Biochemist: The target is a peptidylprolyl isomerase from Metakinetoplastina.

Target sequence: MSRNDCVMMDKIIEGDGKTIPRQGSIVTLDYVGYLPDGRKFDSTIERGKPFVFRVGCGEVIKGWDEGIVQMSKGERSRLTMPPSLAFGSTGFPGIIPPNTVIVFEVTLLDVV

Starting minibinder sequence: QPSMSFKEFKEAVKKDPFLKKSPVPKFIEEVEKKGLSDKEAAELVLEFLREELHVYMKNGAKAERAAQ

A model of the two together, with the target as the first chain:
């Protein structure tokens, strides 16, 4: 029995290899989100505000909860996730189509 | 240029388990009262949905807003 629902991770910049988030950690990220055609749908960089949340608690899309815990502080990685780990069959009206693969480039800025 | 009409946005939001509990339905009601063209109304809803996506990505802030 195999699982096809996983976040595919491609490391772009190495982190410190030591400061790794655990379930419940408060993380600070920069990210850019892309649709499969390459268009950006969201960006903390364009907003000028990093994104802060508690990881592993189901407060964000599943692909983030699963992927961010594999990163270390300072790491920048590309996270590619199937719709089941992102916005599902519902999508997000006018922004994310149903059943869409999502790509994020994420920089893990801090872990508390 | 929104890809969805105002009517289509209303229907999509009603069906979405997250969005139907968000501030979006109330915002749609307020936009409807303004008597705007469909295009103008759809553009306003799309802009609000972009903020809701950003809020959705920021846990905690979404929960606090919903509690108010």
């Amino acid at each position: 029995m195999s699982r096809n629902d996983c976040v595919m991770m491609d490391k772009i910049i190495e982190g410190d290899g030591k400061t790794i988030p655990r379930q419940g950690s408060i993380v600070t990220l920069d990210y850019v989100g892309y649709l499969p055609d390459g268009r950006k749908f969201d960006s903390t960089i364009e907003r000028g505000k990093p994104f802060v949340f508690r990881v592993g608690c189901g407060e964000v899309i599943k692909g983030w909860d699963e992927g961010i815990v594999q990163m270390s502080k300072g790491e920048r990685s590309r996270l590619t996730m199937p719709p089941s780990l992102a916005f599902g069959s519902t999508g997000f009206p006018g922004i994310i189509p149903p059943n869409t693969v999502i790509v994020f480039e994420v920089t893990l800025l801090d872990v508390v | 240029q929104p890809s969805m009409s105002f009517k289509e946005f209303k229907e999509a939001v009603k069906k979405d388990p997250f969005l139907k509990k968000s501030p979006v339905p109330k915002f749609i009601e307020e936009v409807e009262k303004k008597g705007l063209s469909d295009k103008e109304a759809a553009e306003l809803v799309l802009e609000f949905l972009r903020e809701e996506l950003h809020v959705y990505m920021k846990n905690g802030a979404k929960a606090e807003r919903a509690a108010q």

Structural biologist: All structures and outcomes here are computed predictions rather than measurements, and real binding may differ.

Biochemist: The starting binder is our reference. Its loop residue Asn59 only grazes the target's Glu59. In the model, does glutamine in place of Asn59 tighten or loosen the complex?

Structural biologist: Neither; predicted binding is about the same. Glutamine also just brushes Glu59, so a longer amide seems to add little.

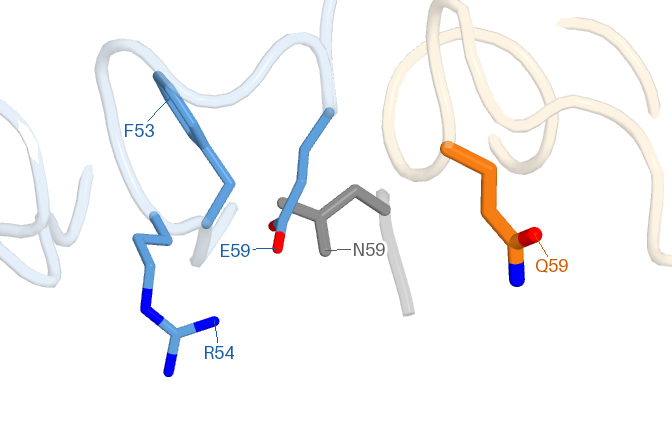
Glutamine (orange) in place of binder Asn59 (gray), with target Phe53, Arg54 and Glu59 in blue. Dashes in these pictures mark polar contacts in a single prediction; the text goes by what most predictions agree on, which may be fewer bonds.

Biochemist: Arg50, in the binder's third helix, rests against target Ile95. Would proline in its place improve our hit?

Structural biologist: No, a major predicted setback. The binder has no reliable placement on the target. Proline probably disturbs the helix, besides removing arginine's long side chain.

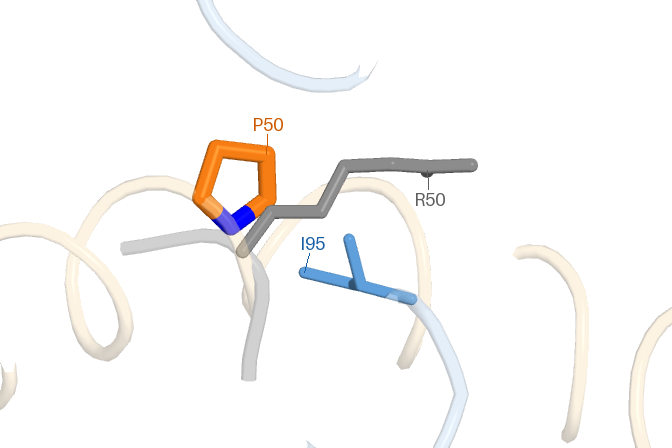
Proline in place of binder Arg50, with target Ile95.

Biochemist: Does tryptophan in place of that same Arg50, against target Ile95, sacrifice binding strength?

Structural biologist: Yes, much of the predicted strength goes, and again no trustworthy complex emerges. Since tryptophan can fit a helix, the site may also need arginine's slender shape or its charge.

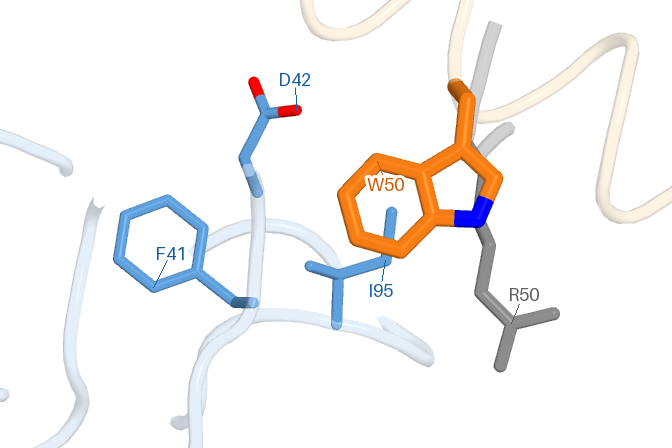
Tryptophan in place of binder Arg50, with target Phe41, Asp42 and Ile95.

Biochemist: Leu19, in a binder loop, lies against target Phe92 and Pro93. Would proline there be a gain or a loss?

Structural biologist: A large predicted loss. The model cannot place the binder with confidence. Proline may bend the loop and lacks leucine's reach toward those two rings.

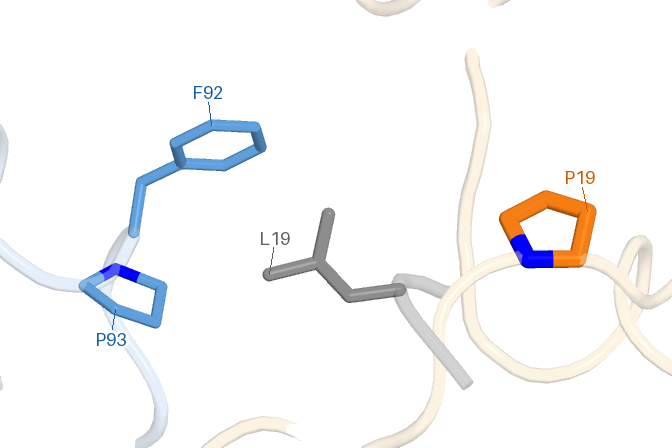
Proline in place of binder Leu19, overlaid on the earlier pose, with target Phe92 and Pro93.

Biochemist: Ala61, in the binder's fourth helix, has no consistent target contact. Tell me whether proline in its place affects binding.

Structural biologist: It seems to: predicted binding improves greatly. Pro61 nestles against target Val60 and Ile61, and binder Asn59 gains a backbone-to-backbone hydrogen bond with target Glu59. The ring probably supplies nonpolar surface while steadying the nearby backbone. This becomes the reference.

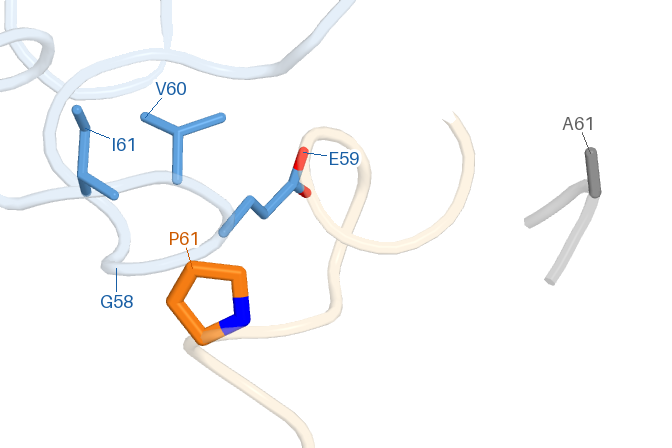
Proline in place of binder Ala61, the old binder overlaid on the new pose, with target Gly58, Glu59, Val60 and Ile61.

Biochemist: Glu52, in the binder's third helix, skims target Phe92. With glutamine there, is the binder stronger or weaker than the reference?

Structural biologist: Neither; it is predicted to bind about equally. Glutamine's contact with Phe92 is just as marginal, suggesting this charge matters little. Glu52 stays.

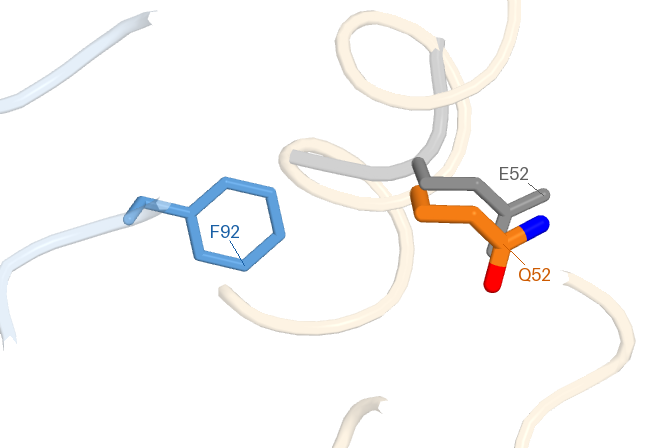
Glutamine in place of binder Glu52, with target Phe92.

Biochemist: Tyr56, on the same helix, sits against target Phe87 and Phe92. Does leucine in its place tighten or loosen the modelled complex?

Structural biologist: It loosens it considerably. Leucine reaches Phe92 but not Phe87, and binder Pro61 loses its hold on target Val60 and Ile61. Spanning both phenylalanines seems to take a broad aromatic ring.

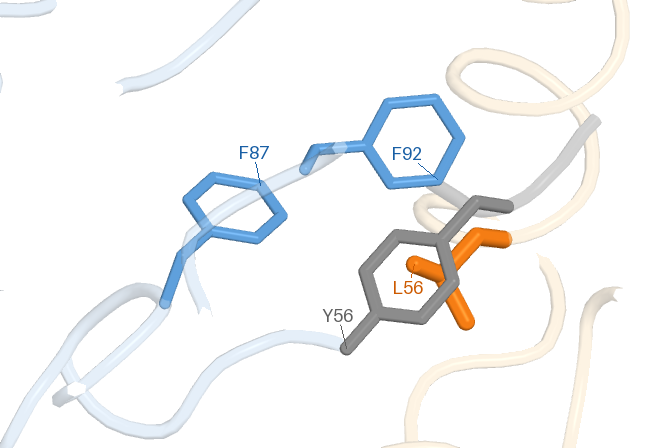
Leucine in place of binder Tyr56, with target Phe87 and Phe92.

Biochemist: Binder Asn59 now leans on target Glu59 and bonds to its backbone. Would glycine in place of Asn59 improve our hit?

Structural biologist: Yes, a predicted improvement. The backbone hydrogen bond survives, and binder Lys58 gains contact with target Phe53. Glycine's flexibility may let the loop settle more comfortably. The reference now carries Gly59 and Pro61.

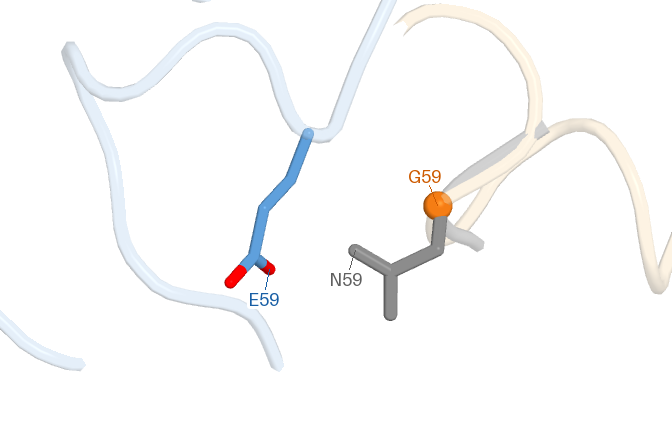
Glycine in place of binder Asn59, with target Glu59.

Biochemist: His54, in the binder's third helix, hydrogen-bonds to target Tyr31, Asp42 and Arg47 and touches Phe51. Does arginine in its place sacrifice strength?

Structural biologist: Yes, predicted strength falls sharply. Arginine forms a salt bridge with Asp42 but brings its positive charge close to Arg47, which loses its own bridge to binder Glu51. Repulsion and the disrupted hydrogen bonds probably outweigh the new pairing.

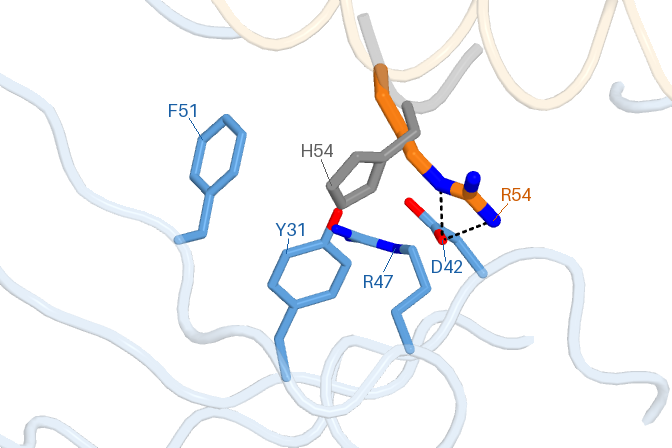
Arginine in place of binder His54, with target Tyr31, Asp42, Arg47 and Phe51.

Biochemist: Its neighbour Leu53 sits among target Phe41, Phe87, Phe92 and Ile95. Would glutamate there be a gain or a loss?

Structural biologist: A heavy predicted loss, leaving no dependable bound arrangement. Burying a negative charge among those hydrophobic side chains is likely too costly.

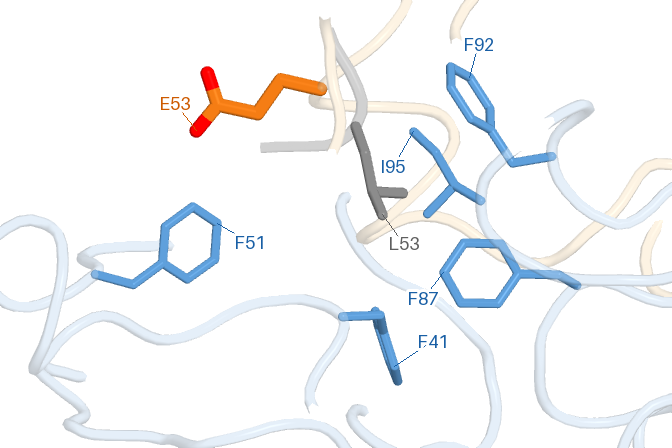
Glutamate in place of binder Leu53, with target Phe41, Phe87, Phe92 and Ile95.

Biochemist: Ser3, in the binder's opening loop, brushes target Gly94. Does threonine in its place affect binding?

Structural biologist: It doesn't appear to in the model. Threonine also only grazes Gly94, so its extra methyl group presumably finds little to hold. Ser3 stays.

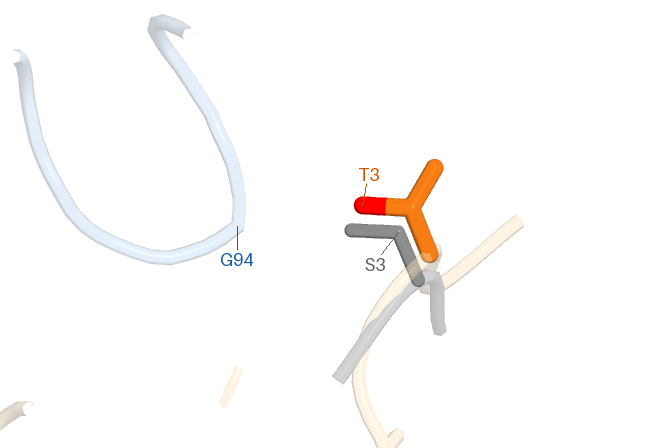
Threonine in place of binder Ser3, with target Gly94.

Biochemist: Back to binder Tyr56, against target Phe87 and Phe92. Does aspartate there make a stronger or a weaker binder?

Structural biologist: A far weaker one by prediction, with no convincing placement. Aspartate is short and charged and, like leucine, lacks the ring this patch seems to favor.

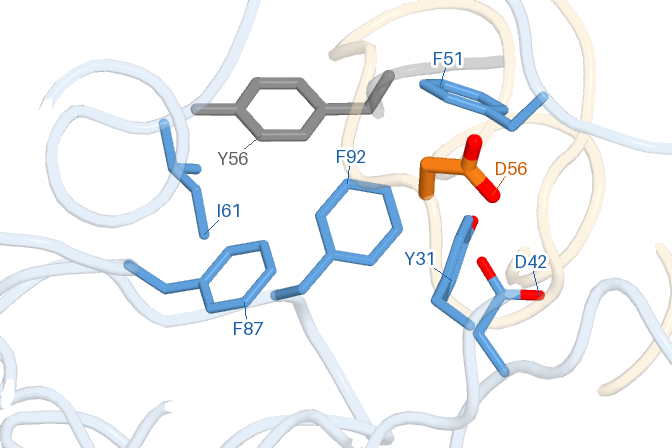
Aspartate in place of binder Tyr56, overlaid on the earlier pose, with target residues including Phe87 and Phe92.

Biochemist: Take methionine in place of Phe9, which meets target Pro93 and Gly94 from the binder's first helix, together with arginine in place of His54, partner to target Tyr31, Asp42 and Arg47. Does the modelled complex tighten or loosen?

Structural biologist: It loosens. Met9 makes no lasting contact, and Arg54 sits near the like charges of target Arg47 and Lys49. Arginine was harmful alone, making it the likely cause; methionine's own effect is unclear.

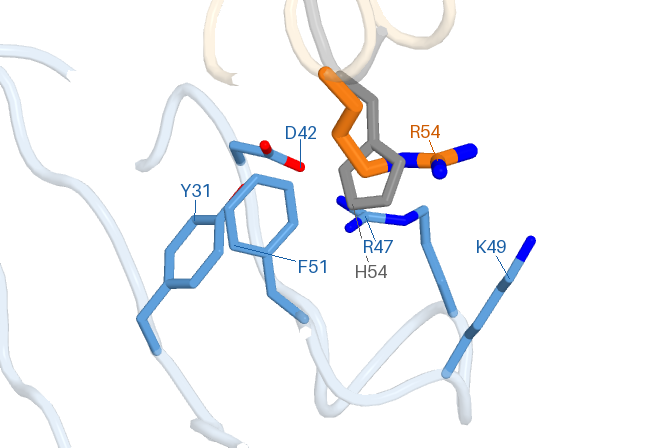
Arginine in place of binder His54, with target Tyr31, Asp42, Arg47, Lys49 and Phe51.

Biochemist: Binder Pro61 contacts target Glu59, Val60 and Ile61. With Gly59 now in the binder, would restoring alanine at 61 improve our hit?

Structural biologist: No, a severe predicted setback. Alanine loses those contacts, binder Lys58 leaves target Phe53, and binder His54 loses its bond to target Tyr31. Proline may therefore help seat the wider interface.

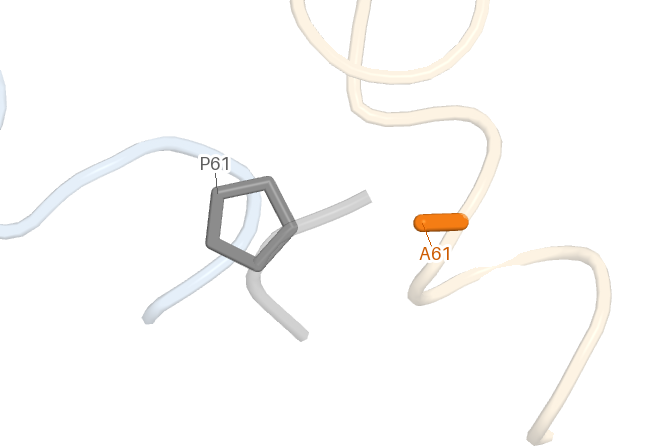
Alanine in place of binder Pro61, the old binder overlaid on the new pose.

Biochemist: Binder Lys39 and Ala63, in the third and fourth helices, have no regular target contact. Does leucine in place of Lys39, with isoleucine in place of Ala63, sacrifice strength?

Structural biologist: No, predicted strength improves. Neither new residue engages the target, although binder Arg65 gains a hydrogen bond to the backbone of target Val60. The contacts don't reveal how the replacements help, or which matters. Both join the reference.

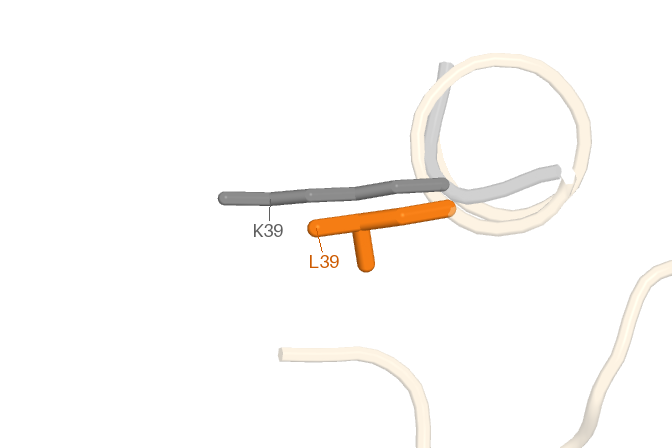
Leucine in place of binder Lys39, with no target residue near enough to show.

Biochemist: Leu46, in the binder's third helix, covers target Gly94 and Ile95, while binder Gly59 bonds to the backbone of target Glu59. Would serine in place of Leu46, plus glutamate in place of Gly59, be a gain or a loss?

Structural biologist: A large predicted loss. Neither position keeps a stable contact, and binder Lys58 loses its hydrogen bond to target Val52. Serine may be too small and polar, and glutamate may strain the loop or repel target Glu59, but their effects can't be separated.

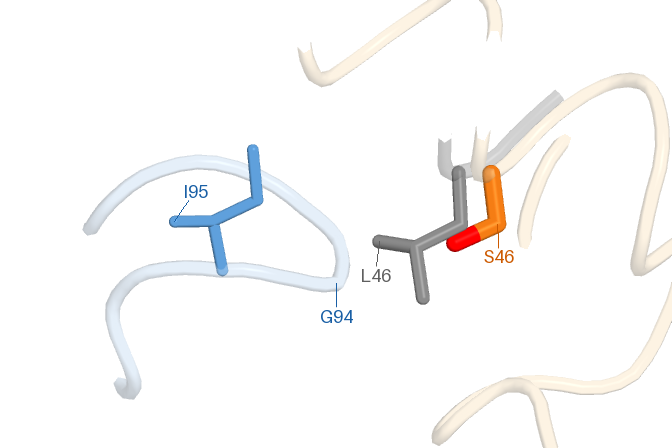
Serine in place of binder Leu46, with target Gly94 and Ile95.

Biochemist: Binder His54 bonds to target Tyr31, Asp42 and Arg47, and binder Pro61 rests on target Val60 and Ile61. Tell me whether glutamate in place of His54, with alanine in place of Pro61, affects binding.

Structural biologist: It seems to: predicted binding weakens greatly. Glu54 forms salt bridges with target Arg47 and Lys49, but the Tyr31 and Asp42 bonds vanish, as does binder Glu51's bridge to Arg47. Ala61 still touches Val60 and Ile61 here, yet it was damaging alone, so glutamate's share is uncertain.

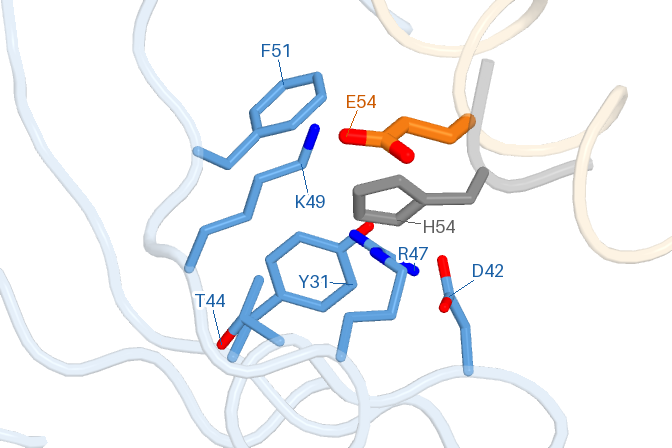
Glutamate in place of binder His54, with target Tyr31, Asp42, Arg47 and Lys49.

Biochemist: Met4, in the binder's opening loop, lies over target Pro93 and Gly94. Does leucine there make a stronger or a weaker binder?

Structural biologist: Neither; expected binding is about equal. Leucine covers the same residues, suggesting either nonpolar side chain serves. Met4 stays.

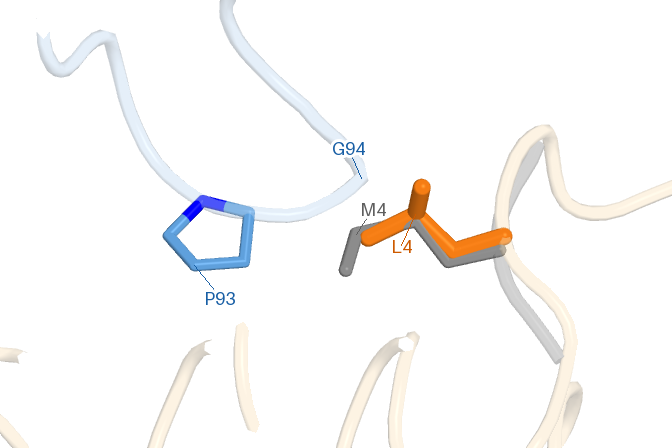
Leucine in place of binder Met4, with target Pro93 and Gly94.

Biochemist: Which design is best overall?

Structural biologist: The one with leucine in place of Lys39, glycine in place of Asn59, proline in place of Ala61 and isoleucine in place of Ala63. It is predicted to bind far better than the start, with a confidently modelled interface.

Final sequence: QPSMSFKEFKEAVKKDPFLKKSPVPKFIEEVEKKGLSDLEAAELVLEFLREELHVYMKGGPKIERAAQ

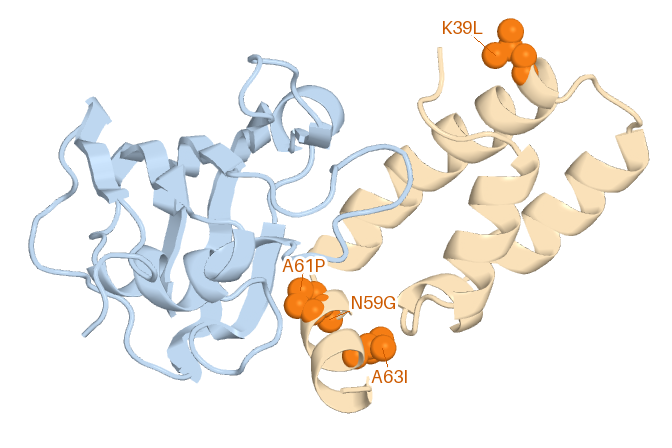
The final complex, with the target pale blue, the binder pale orange and the changed side chains as orange spheres.

Biochemist: So what does this target want from a binder?

Structural biologist: The predictions favor a hydrophobic centre: binder Leu53 among target Phe41, Phe87, Phe92 and Ile95, and an aromatic Tyr56 spanning Phe87 and Phe92. Binder Met57, never varied, meets target Phe51, Trp64, Phe87 and Phe104. Nonpolar side chains at binder positions 4, 9, 19 and 46 cover the target loop from Phe92 to Ile95.

Alongside, they favor binder His54 for hydrogen bonds to target Tyr31, Asp42 and Arg47, with binder Arg50 and Glu51 also engaging that arginine. Glycine at binder position 59 and proline at 61 suit the target stretch from Glu59 to Ile61. Binder Leu39 and Ile63 help as a pair, for unclear reasons.

In the binder, the predictions argue against negative charge at 53 or 56, losing the ring at 56, arginine at 54, tryptophan at 50, proline at 19 or 50, and returning to alanine at 61.